# Shaping an antibody Fv against a SprT-like protein

The target is a SprT-like domain-containing protein from Salinivibrio, and the sequence here may be just one domain of it. The site is a patch of helices and adjoining loops, mixing hydrophobic side chains, charges and exposed backbone.

Target: MSSASDAFAFDKTAWSPDALQQAANTRVYQCIDAANRQLGTQLHYPAIGFTLRGQSAGTAHPTQWRVRFNPILLQQAPETFFDEVIPHEVCHLVTFALYGRVKPHGPEWRSLMTQVFNAPANTTHQLDISAVQGKTFAYQCECGPVALSIRRHNKIQRGQATYRCNRCKQPLVRNLDALE

Starting Fv: VH: DVQLQESGPSLVKPSQTLSLTCSVTGDPGILNLWSWIRKFPGNRLEYMGYVADDGSAYYNPSLKSRISITRDTSKNQYYLDLNSVTTEDTATYYCANELLTYWGQGTLVTVSA VL: DIVLTQSPATLSVTPGNSVSLSCRASQSVLTQLHWYQQKSHESPRLLIKFASESVSGIPSRFSGSGSGTDFTLSINSVETEDFGMYFCQQGYDRPLTFGGGTKLEIK

Predicted starting complex, target first:
Amino acid sequence: MSSASDAFAFDKTAWSPDALQQAANTRVYQCIDAANRQLGTQLHYPAIGFTLRGQSAGTAHPTQWRVRFNPILLQQAPETFFDEVIPHEVCHLVTFALYGRVKPHGPEWRSLMTQVFNAPANTTHQLDISAVQGKTFAYQCECGPVALSIRRHNKIQRGQATYRCNRCKQPLVRNLDALE
Amino acid sequence: DVQLQESGPSLVKPSQTLSLTCSVTGDPGILNLWSWIRKFPGNRLEYMGYVADDGSAYYNPSLKSRISITRDTSKNQYYLDLNSVTTEDTATYYCANELLTYWGQGTLVTVSA
Amino acid sequence: DIVLTQSPATLSVTPGNSVSLSCRASQSVLTQLHWYQQKSHESPRLLIKFASESVSGIPSRFSGSGSGTDFTLSINSVETEDFGMYFCQQGYDRPLTFGGGTKLEIK
């Protein structure tokens, strides 16, 4: 029974690729810990990779006890990854561990998504590729361009947050000359 | 802290439909998939199938043409219908959660003329 | 269907002695093998889940081991309340299946 306050927050700084991947690892561990706590299991943390490319956001490999994520899409839509993509893939592992070989998005997986992870029980194609690849807004620092989500962009516009490059520590500034 | 209770007739005639109810009280926990299992004379256990709260079901292929598992979530009741029974369907019938960690007390159903 | 073969069919033991019960699967079930006890006129009771994981409320004298196709339930220092039927159950593939059982009886 996790709350929205357990979601990873991205309020004041832009996260470097390394920092986002480290945070994604932590989020995977949180999902496993929640499953163990709520189900009375002793599941190990899985192997986590960031080698996936193309339009797929993530994959689960239950027999290898492994998940893989698309690092480009993670950078573009970190909130969606932490709220939906990561629980989705971890849930495939947990579903296999509990129920064995069942339909991947069947009632077992759907029940775990809603009851353990408090996440939408949508299919992989309904794990909105458009939302993961949603509109971004060009920002930059001395290290180069950074794309921010509409949620972060709106917070900057409202004066509710500033974000810094994790590498050079400089505030991200709007780049109006870039194509969005 | 969940309790399951089977109810229904203890005697059914051949060719009739066996109908049982599983009533669930207390906190069902997180997983809301409800199973039926039967134990034949001679201690053989057979998994029959389950129903989820969204109405989807799984049936053991050995029973698929004869079995229906349904639910009424407003009553926390789950139903087994087994059509066209024979004396070979005489067994103790249990309901349980999907992971088979909580079981009802069981109800003996005898199929005889 | 995955067939689970339990042996022996009957095991006679003097209270205080230790026993081991065997379950063999017709194909690998990884660690998705569970053990139940059923005494006369009672429902099955989960003893060990996922081959070797303890279950809350179960005495520590019960333990499980194995993976793949060969599994063992061990009972250290059998007590008089332990007599009854023991079943293994695989959760790896549908339909779920049970072993034929081992009867544990007083010698």

Numbering runs sequentially along each chain. Every structure and every change in binding comes from computation, not experiment. Each round is compared with the reference, the best design up to that point.

## Round 1: heavy-chain glutamate 98 to glutamine

Heavy-chain Glu98, in CDR-H3, rests against target Tyr99. Modeled as glutamine, it appears to leave binding unaffected, so the reference stands. Gln98 keeps that contact and hydrogen-bonds to target Glu108, while heavy-chain Ile30 loses target Gln38 and Val116. Gain and loss may cancel.

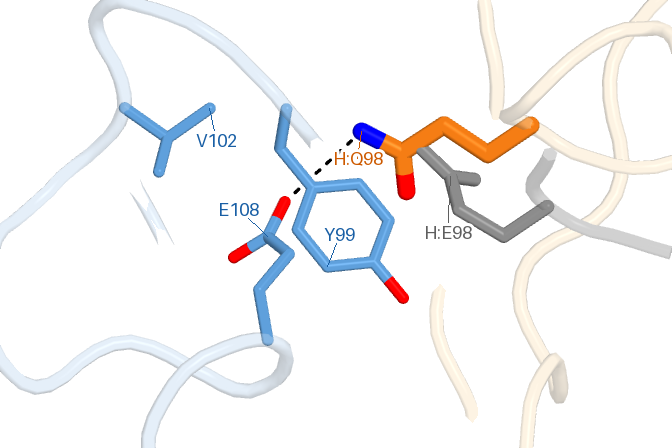
Heavy-chain glutamate 98 to glutamine near target Tyr99, Val102 and Glu108, with the old side chain gray, the new one orange and target residues blue. Dashes in these pictures mark polar contacts in a single prediction; the text goes by what most predictions agree on, which may be fewer bonds.

## Round 2: heavy-chain leucine 33 to alanine

Heavy-chain Leu33, in CDR-H1, lies against target Glu108. The alanine variant is one to drop, with far worse predicted binding. It cannot be placed on the target reliably, so its contacts are unknown, but the leucine probably supplies bulk needed to seat the loop.

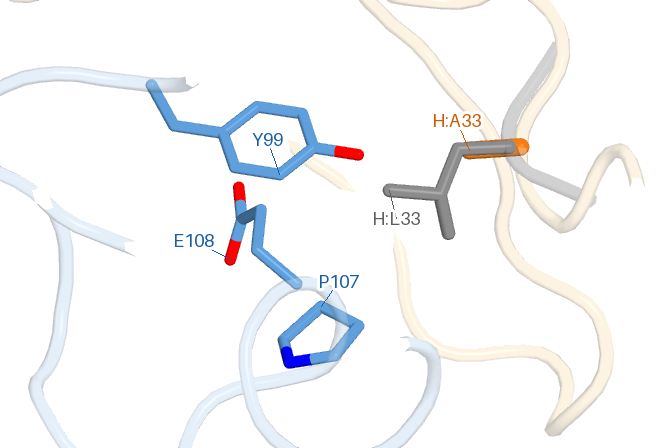
Heavy-chain leucine 33 to alanine, laid onto the earlier design's pose, with target Tyr99, Pro107 and Glu108.

## Round 3: heavy-chain serine 56 to alanine

Heavy-chain Ser56, in CDR-H2, grazes target Pro107 and Arg110. Set against the reference, the alanine variant is predicted to be an equivalent binder and is not kept. Ala56 settles against Pro107, and heavy-chain Ile30 picks up target Leu39. The hydroxyl seems dispensable in this setting.

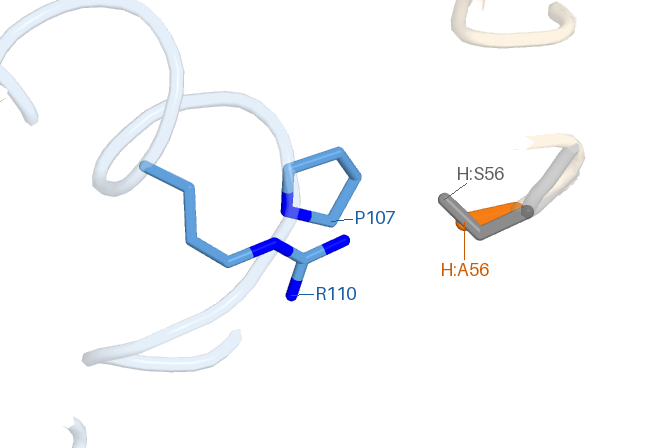
Heavy-chain serine 56 to alanine beside target Pro107 and Arg110.

## Round 4: light-chain leucine 30 to phenylalanine

Light-chain Leu30, in CDR-L1, meets target Phe96. Phenylalanine doesn't move predicted binding, so leucine stays. The ring keeps Phe96 and reaches target Thr63, but light-chain Asp93 loses its packing against target Arg101. Either hydrophobic side chain apparently serves.

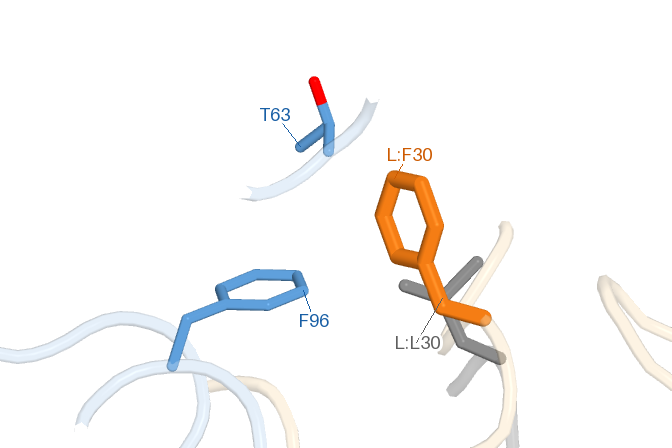
Light-chain leucine 30 to phenylalanine with target Thr63 and Phe96.

## Round 5: light-chain glutamine 32 to asparagine

Light-chain Gln32, in CDR-L1, hydrogen-bonds to the backbone of target Phe96 and Ala97. Asparagine is a probable improvement and becomes the reference. In this model Asn32 only brushes the target from Phe96 to Gly100, so the contacts don't explain the gain. Perhaps an amide one methylene shorter fits more easily against this end of the helix.

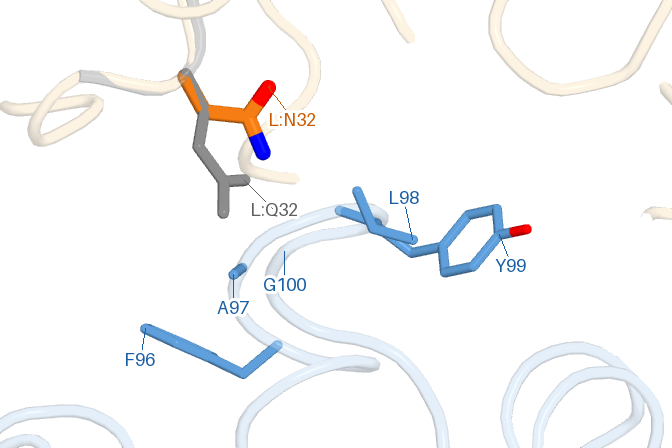
Light-chain glutamine 32 to asparagine along target Phe96 through Gly100.

## Round 6: heavy-chain leucine 33 to valine

In the current reference, heavy-chain Leu33 lightly touches target Tyr99, Pro107 and Glu108. Valine is modeled here, and it appears to impair binding, so leucine remains. Val33 makes no lasting contact, and heavy-chain Leu99 loses target Leu98. Together with the alanine result, this suggests that leucine's reach matters even when its contacts look light.

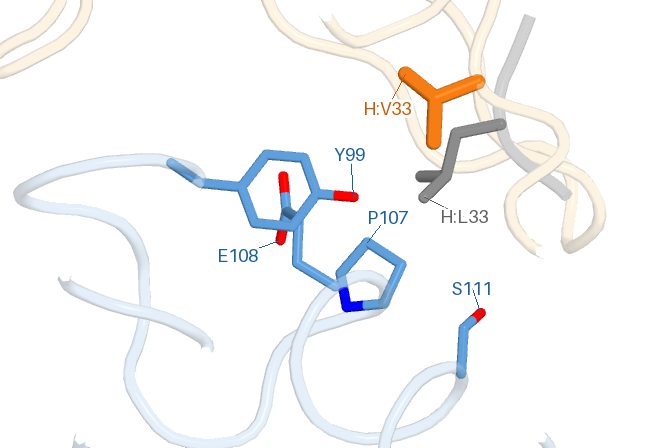
Heavy-chain leucine 33 to valine facing target Tyr99, Pro107, Glu108 and Ser111.

## Round 7: light-chain phenylalanine 50 to arginine

Light-chain Phe50, in CDR-L2, covers target Leu98. The arginine variant brings no predicted gain or loss and is set aside. Arg50 lies against target Thr41 instead, and its long side chain may simply trade one contact for a comparable one.

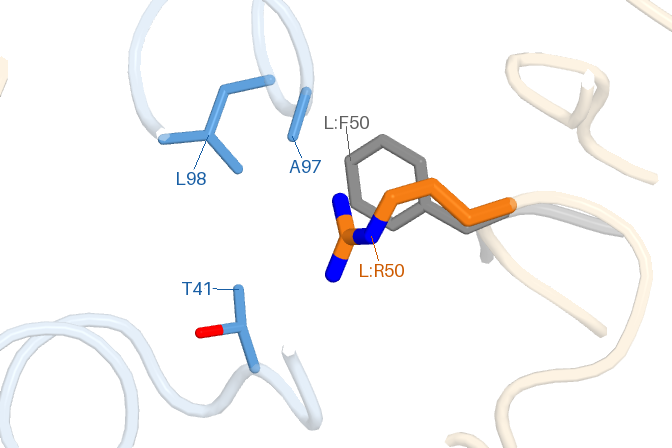
Light-chain phenylalanine 50 to arginine near target Thr41, Ala97 and Leu98.

## Round 8: heavy-chain leucine 31 to valine

Heavy-chain Leu31, in CDR-H1, nestles among target Leu39, Tyr99 and Leu112. The valine variant is predicted to be a stronger binder than the reference and replaces it. Val31 keeps Tyr99 and Leu112 and exchanges Leu39 for Ser111, although heavy-chain Leu99 loses target Leu98. A compact, branched side chain may sit more snugly against the helix bearing Ser111 and Leu112.

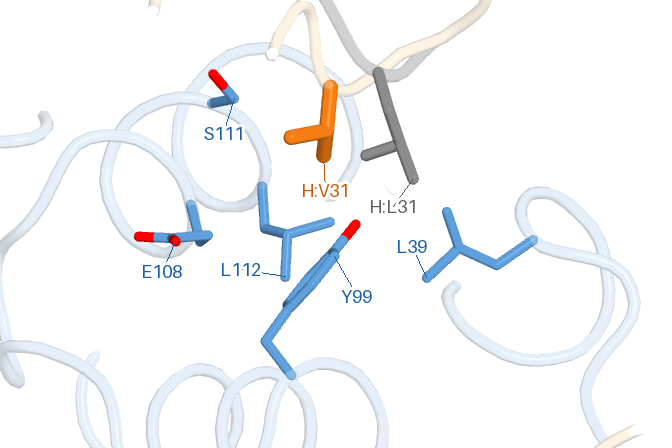
Heavy-chain leucine 31 to valine among target Leu39, Tyr99, Glu108, Ser111 and Leu112.

## Round 9: light-chain asparagine 32 to arginine

Light-chain Asn32 now hydrogen-bonds to the backbone of target Leu98. Arginine sharply impairs predicted binding and is discarded.

Arg32 bonds to the Phe96 backbone and presses against Phe96, Ala97 and Gly100, and heavy-chain Tyr50 gains target Pro107. However, light-chain Phe50 loses target Leu98, and heavy-chain Glu98 gives up a hydrogen bond to target Tyr99 while approaching the like-charged Glu108. The long side chain probably disturbs the surrounding fit, consistent with asparagine outperforming glutamine.

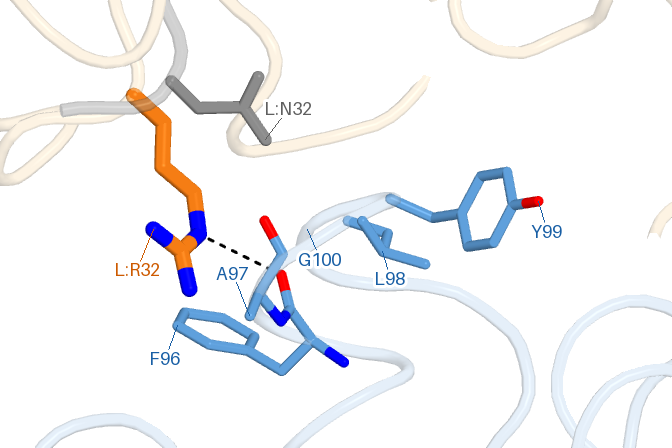
Light-chain asparagine 32 to arginine along target Phe96 through Gly100.

## Round 10: heavy-chain isoleucine 30 to valine

Heavy-chain Ile30, in CDR-H1, touches target Gln38, Leu39, Gln115 and Val116. Valine is a probable wash, and isoleucine is retained. Val30 holds only Leu39 and Gln115, while light-chain Arg94 gains a salt bridge to target Glu108. Either the lost contacts matter little or the bridge compensates.

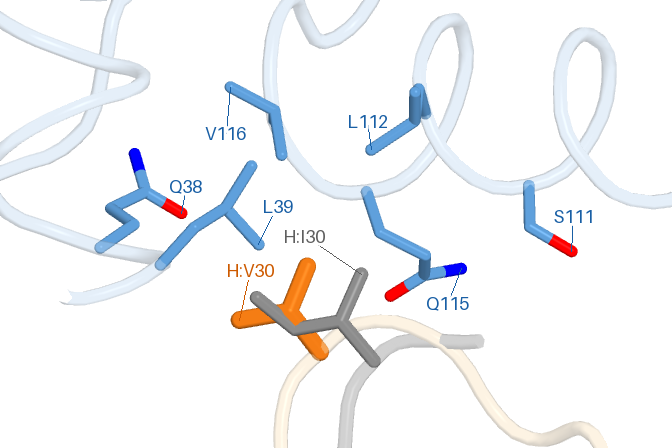
Heavy-chain isoleucine 30 to valine near target Gln38, Leu39, Gln115 and Val116.

## Round 11: heavy-chain valine 31 to leucine, glutamate 98 to arginine and threonine 101 to aspartate; light-chain arginine 94 to tyrosine

Heavy-chain Val31 contacts target Tyr99, Ser111 and Leu112, Glu98 rests against and hydrogen-bonds to Tyr99, and Thr101 has no regular partner on the target. Light-chain Arg94, in CDR-L3, bonds to the target's Tyr99 backbone. Modeled together, the four substitutions appear to leave binding unchanged, and none is carried forward.

Heavy-chain Leu31 touches target Leu39, Ser111 and Leu112, and its backbone bonds to Gln115. Heavy-chain Arg98 stays against target Tyr99 and forms a salt bridge with Glu108, while Asp101 remains out of contact. Light-chain Tyr94 trades the backbone bond for packing against target Val102, and heavy-chain Ile30 loses target Gln38 and Val116. The new bridge could be offsetting the loss of valine, but these effects cannot be separated.

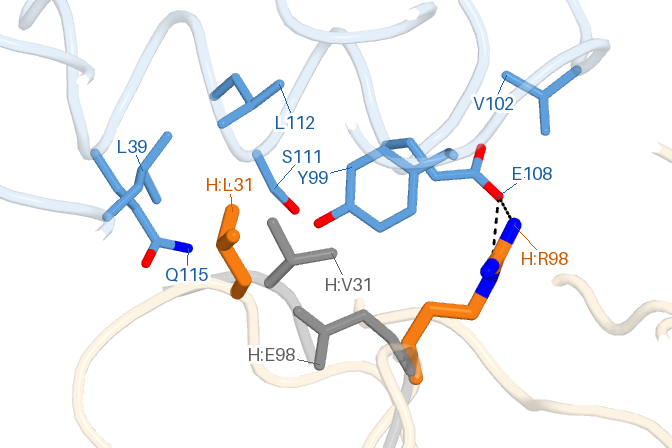
Heavy-chain valine 31 to leucine and glutamate 98 to arginine with target Leu39, Tyr99, Glu108, Ser111, Leu112 and Gln115.

## Round 12: light-chain glycine 91 to serine

Light-chain Gly91, in CDR-L3, skims target Tyr99 and Gly100. The serine variant is dropped for worse predicted binding. Ser91 also skims target Leu98, and light-chain Asn32 gains a bond to the target's Ala97 backbone. Neither explains the loss, though the loop may need glycine's small size or flexibility.

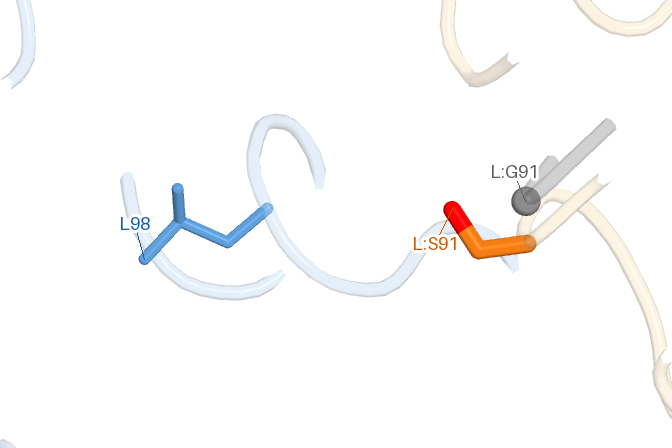
Light-chain glycine 91 to serine near target Leu98.

## Round 13: heavy-chain leucine 99 to phenylalanine

Heavy-chain Leu99, in CDR-H3, leans on target Tyr99. The phenylalanine variant is predicted to be a weaker binder than the reference, so leucine stays. The ring contacts target Leu98 and Tyr99, and heavy-chain Leu33 gains Tyr99 too. Added contact cannot account for the decline; a rigid ring may fit this space less comfortably.

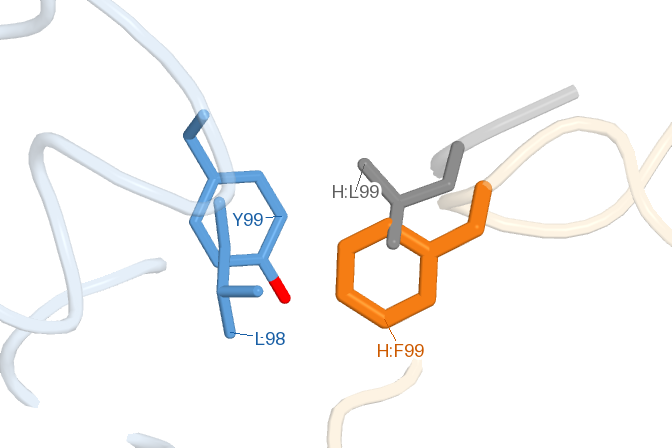
Heavy-chain leucine 99 to phenylalanine against target Leu98 and Tyr99.

## Round 14: heavy-chain glycine 29 to asparagine, tyrosine 50 to phenylalanine and leucine 100 to phenylalanine; light-chain leucine 96 to arginine

Heavy-chain Tyr50, in CDR-H2, just reaches target Pro107 and Glu108. Heavy-chain Gly29 and Leu100 and light-chain Leu96 make no consistent target contact. The combination improves predicted binding and becomes the reference.

Heavy-chain Phe50 now sits firmly against target Pro107 and Glu108, Asn29 grazes Gln38 and Leu39, and Phe100 stays out of contact. Light-chain Arg96, in CDR-L3, hydrogen-bonds to the target's Tyr99 backbone. Elsewhere in the heavy chain, the Asn32 backbone bonds to target Gln115, Ser56 bonds to Arg110 and Leu33 gains Tyr99, while Ile30 loses Gln38, Gln115 and Val116. Closer ring packing and the new hydrogen bonds are plausible contributors, but no single substitution can be credited.

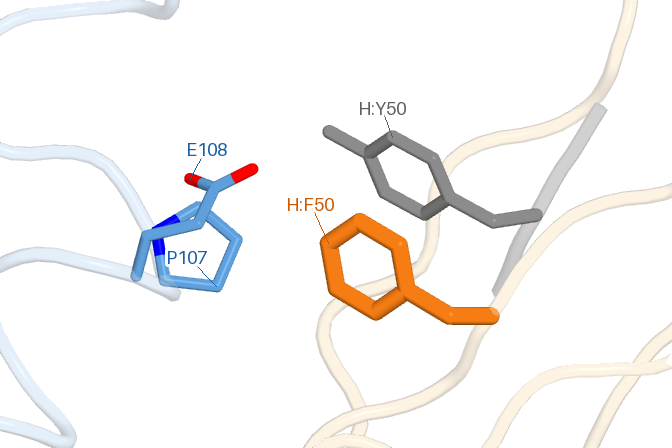
Heavy-chain tyrosine 50 to phenylalanine against target Pro107 and Glu108.

## The final design

The best design overall carries light-chain Asn32, heavy-chain Val31 and the four substitutions of round 14. It is predicted to bind far better than the starting Fv, and its interface is modeled with confidence.

Final Fv: VH: DVQLQESGPSLVKPSQTLSLTCSVTGDPNIVNLWSWIRKFPGNRLEYMGFVADDGSAYYNPSLKSRISITRDTSKNQYYLDLNSVTTEDTATYYCANELFTYWGQGTLVTVSA VL: DIVLTQSPATLSVTPGNSVSLSCRASQSVLTNLHWYQQKSHESPRLLIKFASESVSGIPSRFSGSGSGTDFTLSINSVETEDFGMYFCQQGYDRPRTFGGGTKLEIK

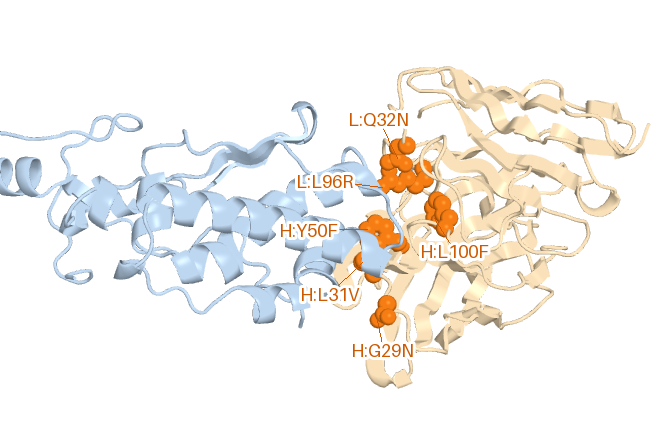
The final complex, with the target pale blue, the binder pale orange and side chains that differ from the start as orange spheres.

## What this target wants

The predictions favor hydrophobic side chains of well-matched size across the target's Leu98, Tyr99 and Pro107 to Leu112. In the heavy chain that means valine at 31, leucine at 33 and 99, and a ring at 50, though that position was never varied alone.

Along target Phe96 to Arg101, they favor light-chain side chains that bond to the backbone without crowding it: a short amide at 32 and, less certainly, arginine at 96, with glycine kept at 91. Light-chain Tyr92 lies against target Phe96 and Arg101. Salt bridges complete the modeled interface, joining heavy-chain Asp54 to target Arg110, light-chain Asp93 to Arg101 and light-chain Arg94 to Glu108, although their individual worth is untested.

Heavy-chain 30, 56 and 98 and light-chain 30 and 50 tolerate the substitutions tried. The predictions argue against shortening heavy-chain Leu33 or enlarging heavy-chain Leu99, light-chain Asn32 or light-chain Gly91, even when the larger residue makes more contact.